Q: A phenylalanine juts from a helix of the target, a response regulatory domain-containing protein from Alphaproteobacteria. How does the starting nanobody meet it?

Target sequence: MPKTIMLVEDELLVAFDVQDIIEAQGFSVDGPYISVKDAVAAVTAQLPSCAVLDVRLQDGEVFPAADLLEKAGVPIIFHSGHADASDLKRRYSKAAVCEKPCSPAALRDTILELLAE

Starting nanobody: AVQLQASGGGFVQPGGSLRLSCAASGFTVSDASMGWFRQAPGKEREFVSYITYINGRTYYEDSVKGRFTISRDNSKNTVYLQMNSLRAEDTATYYCAARAEIYSYSGDYYELYWGQGTQVTVSS

In silico complex, binder last:
Amino acid sequence: MPKTIMLVEDELLVAFDVQDIIEAQGFSVDGPYISVKDAVAAVTAQLPSCAVLDVRLQDGEVFPAADLLEKAGVPIIFHSGHADASDLKRRYSKAAVCEKPCSPAALRDTILELLAE
Amino acid sequence: AVQLQASGGGFVQPGGSLRLSCAASGFTVSDASMGWFRQAPGKEREFVSYITYINGRTYYEDSVKGRFTISRDNSKNTVYLQMNSLRAEDTATYYCAARAEIYSYSGDYYELYWGQGTQVTVSS
Repeated sequence: MPKTIMLVEDELLVAFDVQDIIEAQGFSVDGPYISVKDAVAAVTAQLPSCAVLDVRLQDGEVFPAADLLEKAGVPIIFHSGHADASDLKRRYSKAAVCEKPCSPAALRDTILELLAE
Repeated sequence: AVQLQASGGGFVQPGGSLRLSCAASGFTVSDASMGWFRQAPGKEREFVSYITYINGRTYYEDSVKGRFTISRDNSKNTVYLQMNSLRAEDTATYYCAARAEIYSYSGDYYELYWGQGTQVTVSS
């Protein structure tokens, strides 16, 4: 069974490109979810093997969903701007942050590293 | 410099077909995700179709699914939009856009480059 990676991203073309990166590695995508509300519902319904989260969404910051994932032991990758990295790592000490420029190769490598743990 | 030149627009009766072309220079189309957008008078620019660079996965706005096909010809450095079963509501200026992997982010991971538009008019 291919592992499922949750994707939370409200920018349409960003979501398509990130989904392409994930699926190129043979994983399935759960999402993309464009809101904090839908992301929380999805985590509550089914846990992914890993989650790729944008910090800021149309209805707020992703942290309610991230808190659920961290509590469940699901690896998190934040796909966010550089200014957020130290705060994110302080709040989520085991999460990875793919800072700008976050290349397709960097995101791929981060996913593979987290799933190997 | 990155440049995109959209062409192939015109006048067509409902049910007809057109093929739009987006010729790229300054980058290789196989290194970029490419898309088509359209803007009708008095409306906002809307997504039509997208093709991703890694797997060439295609995406379509719901109203054009089954009628429009995006494709890529690497030998001509060109992306196409084949538009079949055209309807009056497809009348718009069509724009192609690219996200070239070789560009660093200017405070944004996914910067888009836009071409000039080509007019598609569907009328009886």

A: None of these binders has been made or assayed, so every structure and outcome is a prediction. Numbering is sequential along each chain, with no antibody scheme. That phenylalanine, F16, lies against binder residues F47, Y50, T52 and Y59. Nearby, target D17 pairs with binder S33, Y50 and R99, while target D20 takes hydrogen bonds from the CDR2 loop. This design is our initial reference, and any mutant that outperforms the reference takes its place.

Q: What comes of T to I at position 52 and Y to F at position 59 in CDR2, with Y to I at position 110 in CDR3?

A: Predicted affinity falls sharply, and no reliable pose emerges. In the reference, T52 hydrogen-bonds to target D20, Y59 rests on target F16, and Y110 touches target V14. Isoleucine lacks threonine's hydroxyl, which may matter, but the three effects cannot be separated.

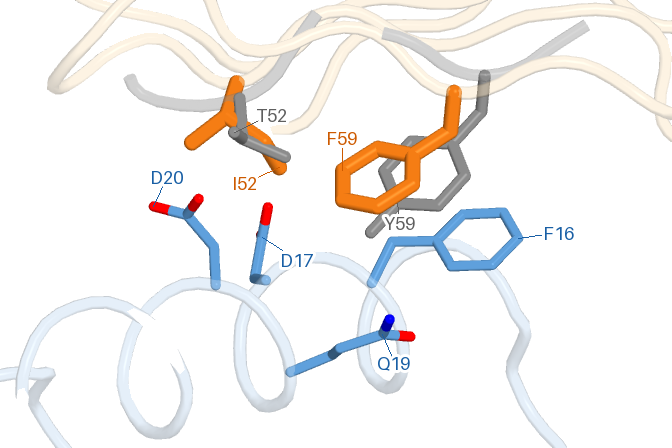
T to I at position 52 and Y to F at position 59, with old side chains gray, new ones orange, and target F16, D17, Q19 and D20 blue. In every panel, a dashed line is a polar contact in that particular model; a bond that most other predictions lack is treated as absent in the text.

Q: And Y to D at position 59, with E to Y at position 101 in CDR3?

A: This mutant underperforms badly in silico and cannot be placed with confidence. Binder E101 has no stable contact to lose, whereas Y59 covers target F16. A carboxylate would suit that ring poorly, though neither replacement is isolated here.

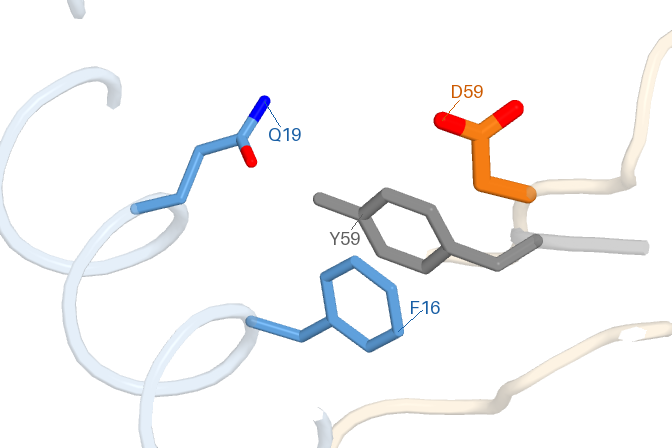
Y to D at position 59, beside target F16 and Q19.

Q: How about Y to W at position 50, in CDR2?

A: It is predicted to impair binding. Y50 lies against target L13, F16 and D17 and hydrogen-bonds to D17. Tryptophan keeps the bond and both hydrophobic partners but loses the packing on D17, while binder Y110 picks up target E11. The larger ring probably fits less well, and Y50 stays.

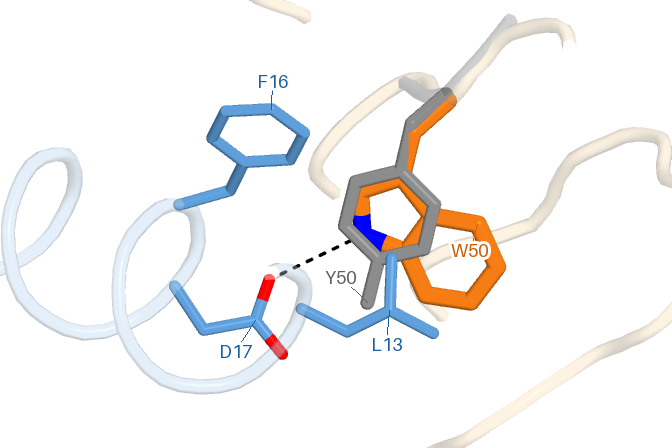
Y to W at position 50, with target L13, F16 and D17.

Q: What about T to F at position 52, together with R to K at position 99 in CDR3?

A: The pair is predicted to be very harmful, leaving no trustworthy pose. Phenylalanine adds bulk and cannot reproduce the bond from T52 to target D20. R99 touches target L13 and forms a salt bridge with D17, which lysine might reach less well. Either could be responsible.

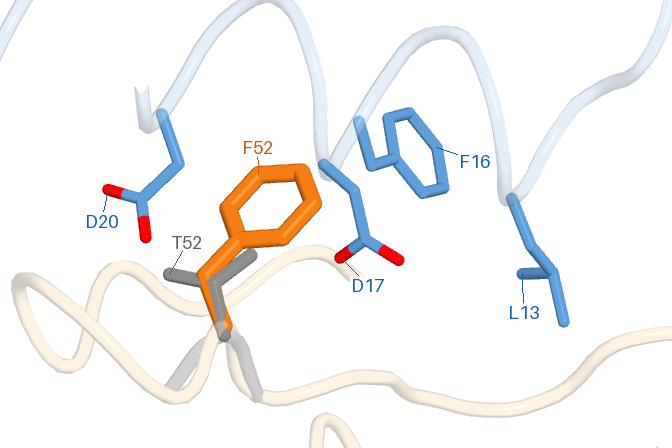
T to F at position 52, laid onto the earlier design's pose, with target L13, F16, D17 and D20.

Q: What does Y to R at position 53 do, in CDR2?

A: Predicted affinity rises, making this mutant the reference. Y53 leans on target P104, whereas R53 bonds to target D20 through its backbone. Binder Y110 also gains a hydrogen bond to target H79, and binder N55 stops packing against D20. The arginine forms no salt bridge, so the benefit may lie in how the loop settles.

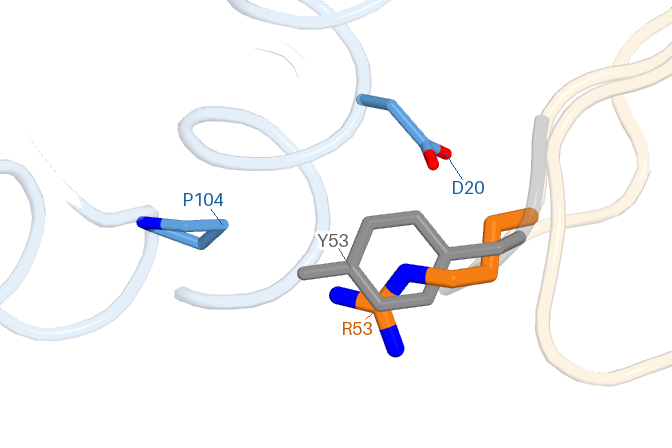
Y to R at position 53, with target D20 and P104.

Q: And E to Y at position 101 with I to D at position 102, both in CDR3?

A: Predicted affinity holds about level, so the reference stands. Binder Y101 reaches target D17 and P104, where E101 has no lasting contact. However, I102 lies against target D17, V18 and I21, and aspartate gives that up. A gain and a loss may cancel.

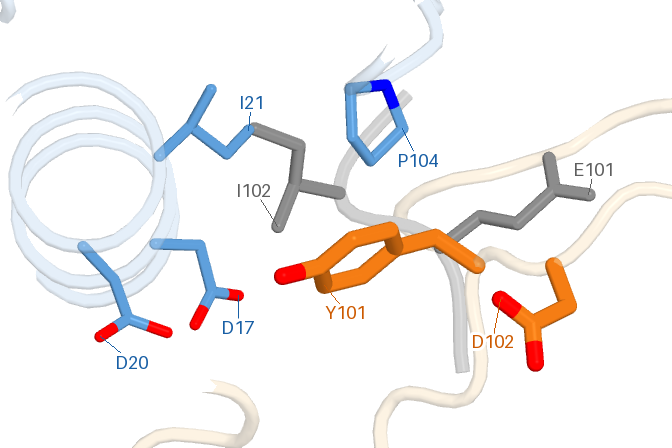
I to D at position 102 and E to Y at position 101, with the old binder laid onto the new pose near target D17, D20, I21 and P104.

Q: How does T to S at position 28 in CDR1 fare, with N to T at position 55 in CDR2?

A: The mutant outperforms the reference in silico, and both replacements carry forward. Neither residue at position 28 engages the target. T55 keeps backbone and side-chain hydrogen bonds to target D20, drops one to that residue's backbone, and adds packing against target E23 and A24. Its methyl group plausibly suits that surface, although it is not assessed alone.

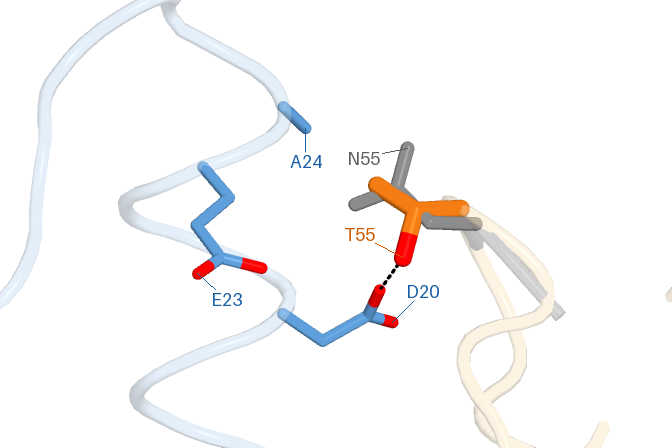
N to T at position 55, with target D20, E23 and A24.

Q: What of T to S at position 52, plus Y to N at position 109 and L to V at position 112 in CDR3?

A: Together they are predicted to impair binding severely, and the pose becomes uncertain. In the reference, T52, Y109 and L112 touch target F16, P104 and L13, respectively. Serine retains a hydroxyl for target D20, but all three side chains shrink, so lost nonpolar contact is a possible cause.

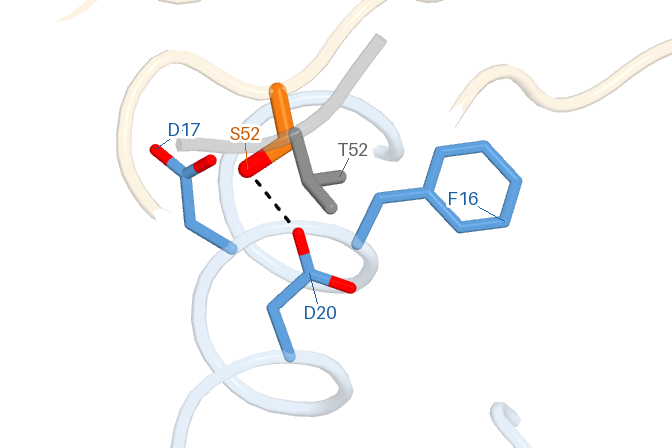
T to S at position 52, with target F16, D17 and D20.

Q: And Y to S at position 105, in CDR3?

A: It is predicted to be harmless but offers no clear gain, so the reference is unchanged. Neither side chain holds a contact with the target. Binder Y109 slips off target P104 at no apparent cost.

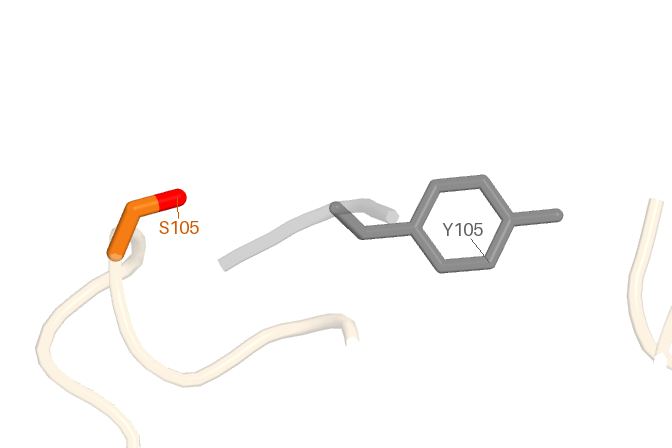
Y to S at position 105, with the old binder laid onto the new pose and no target residue near enough to draw.

Q: Suppose Y to S at position 105 comes with I to Y at position 54, in CDR2?

A: That combination is predicted to improve binding and becomes the reference. Like isoleucine, Y54 bonds to target D20 through its backbone and covers D20, I21 and A24, but it also reaches target P104. Binder Y109 gains target P101. Since S105 makes no stable contact and is neutral alone, the tyrosine probably supplies the gain.

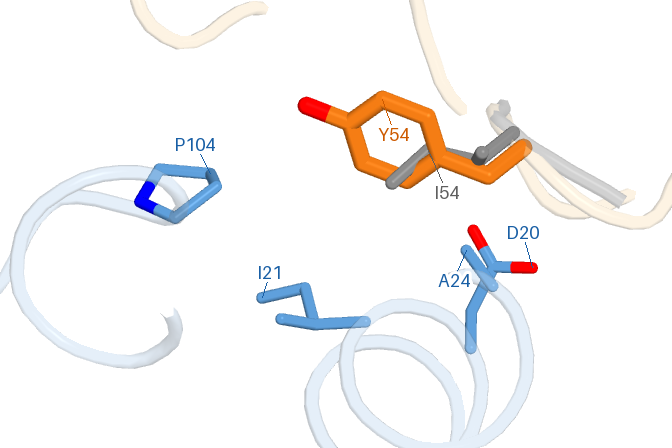
I to Y at position 54, with target D20, I21, A24 and P104.

Q: What happens with Y to L at position 59?

A: Predicted affinity falls, so Y59 stays. Leucine still touches target F16 and adds L12, and binder R57 also meets F16. However, framework F47 loses both of those target residues, and binder Y109 loses target P101. Tyrosine may help keep its neighbours seated on this hydrophobic patch.

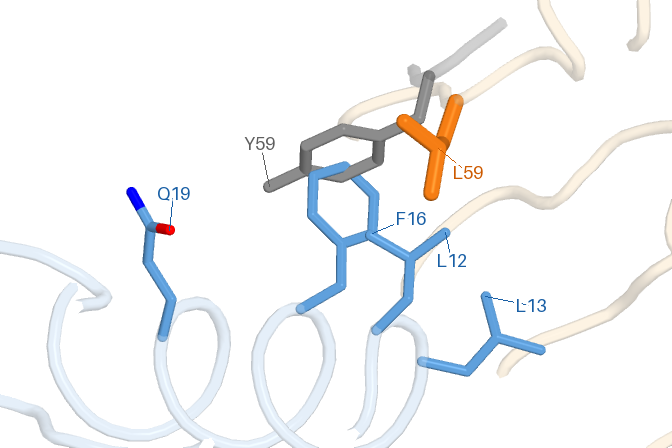
Y to L at position 59, with target L12, L13, F16 and Q19.

Q: And G to T at position 107, in CDR3?

A: Predicted affinity is essentially unchanged, and the reference keeps its glycine. Either residue only grazes target P101, so the added side chain seems to find little to hold.

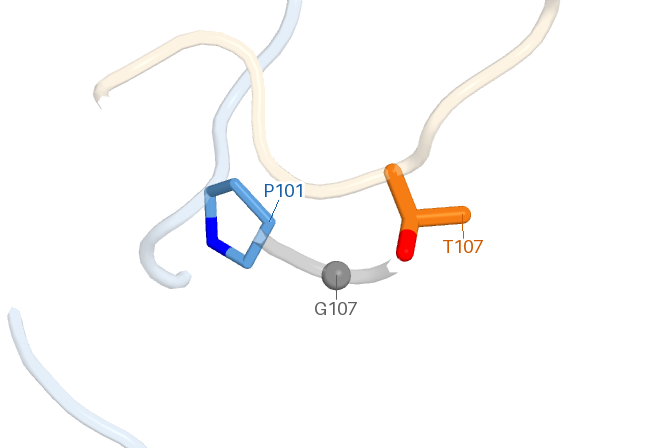
G to T at position 107, with the old binder laid onto the new pose beside target P101.

Q: How about R to E at position 53, Y to I at position 54 and E to Y at position 101?

A: The set is predicted to be helpful, and this mutant becomes the reference. E53 keeps the backbone bond to target D20 despite the reversed charge. I54 retains target D20, I21 and A24 but releases P104. Binder E101 touches only P104, whereas Y101 spreads across target P101, C102, S103 and P104 and hydrogen-bonds to the P101 backbone.

Elsewhere, binder T55 trades packing on target E23 for D20, R99 gains target V14, Y110 gains target P104, and Y109 leaves target P101. Y101 looks the likeliest contributor, but it also appears in two mutants that bring no gain, so its value may depend on its neighbours.

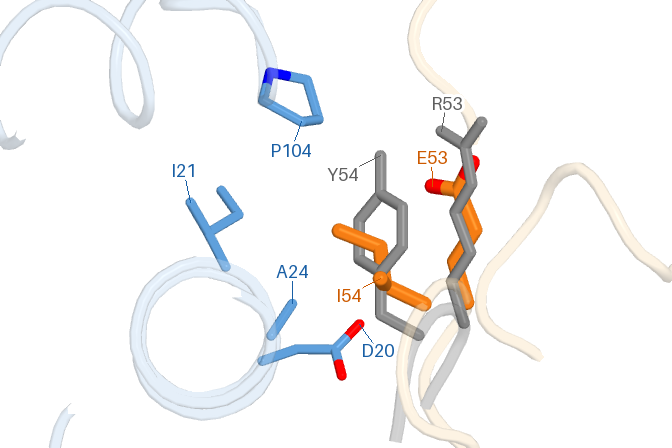
Y to I at position 54 and R to E at position 53, with target D20, I21, A24 and P104.

Q: What follows from Y to N at position 101 and Y to F at position 110?

A: The mutant underperforms in silico and is set aside. N101 keeps only target P104, losing the hydrogen bond and the rest of that loop. F110 moves from P104 to target V14 and H79. Binder R99 and Y109 gain target L13 and P104, respectively, apparently too little to compensate.

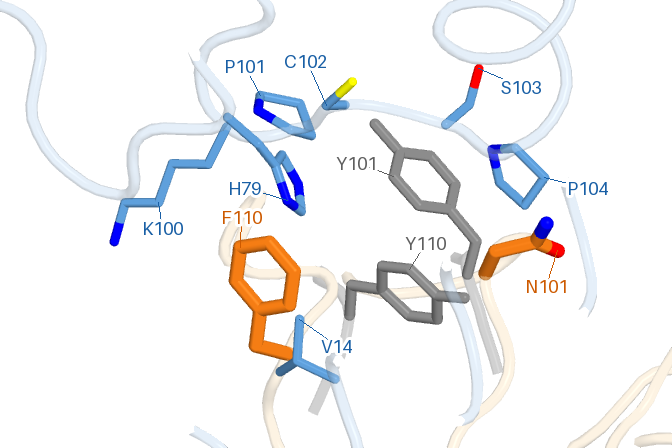
Y to F at position 110 and Y to N at position 101, with target V14, H79 and K100 through P104.

Q: And S to T at position 28, I to L at position 54 and Y to L at position 101?

A: These are predicted to be harmful together, so the reference holds. Position 28 remains out of contact, and L101 touches only target P101. L54 swaps target A24 for P104, and both it and E53 lose their backbone bonds to target D20. Binder F47 and T52 also lose packing, although R57 gains a salt bridge to D20. Either leucine could account for the decline.

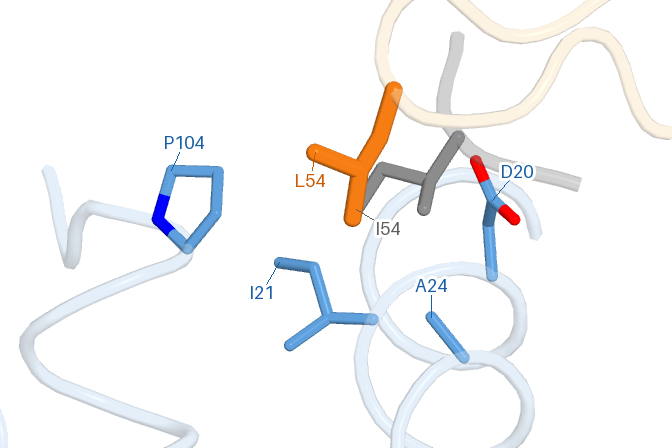
I to L at position 54, with target D20, I21, A24 and P104.

Q: Which design ranks highest overall?

A: The one carrying S28, E53, T55, Y101 and S105, with the original I54. It far outperforms the start in silico, and its interface is modelled with confidence.

Its sequence: AVQLQASGGGFVQPGGSLRLSCAASGFSVSDASMGWFRQAPGKEREFVSYITEITGRTYYEDSVKGRFTISRDNSKNTVYLQMNSLRAEDTATYYCAARAYIYSSSGDYYELYWGQGTQVTVSS

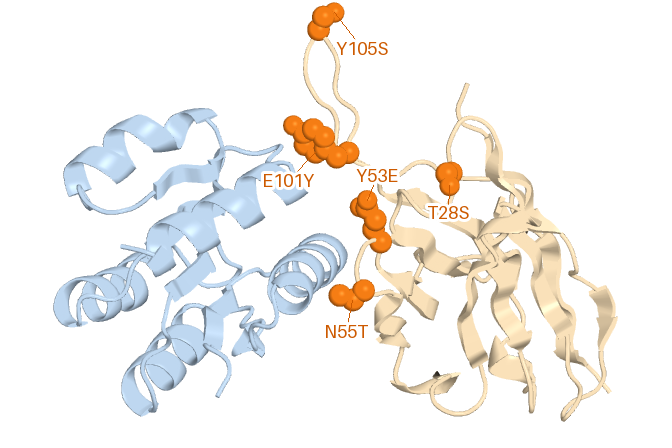
The whole final complex, with the target pale blue, the binder pale orange and side chains that differ from the start as orange spheres.

Q: What does this target want from a binder?

A: The predictions favor hydrophobic cover for target L12, L13 and F16, supplied by binder F37, F47, Y50, Y59 and L112. They also favor polar partners for the target's acidic residues: binder S33, Y50 and R99 for D17, and R57 for E23. Target D20 takes the small hydroxyl-bearing side chains of binder T52 and T55, plus backbone bonds from positions 53 to 55. Either charge is tolerated at binder position 53, isoleucine or tyrosine suits 54, and tyrosine at 101 can span target P101 to P104.

They disfavor tryptophan at binder position 50 and leucine at 59. Replacing T52, putting aspartate at 59 or shrinking Y101 also looks risky, though that evidence comes only from combined replacements.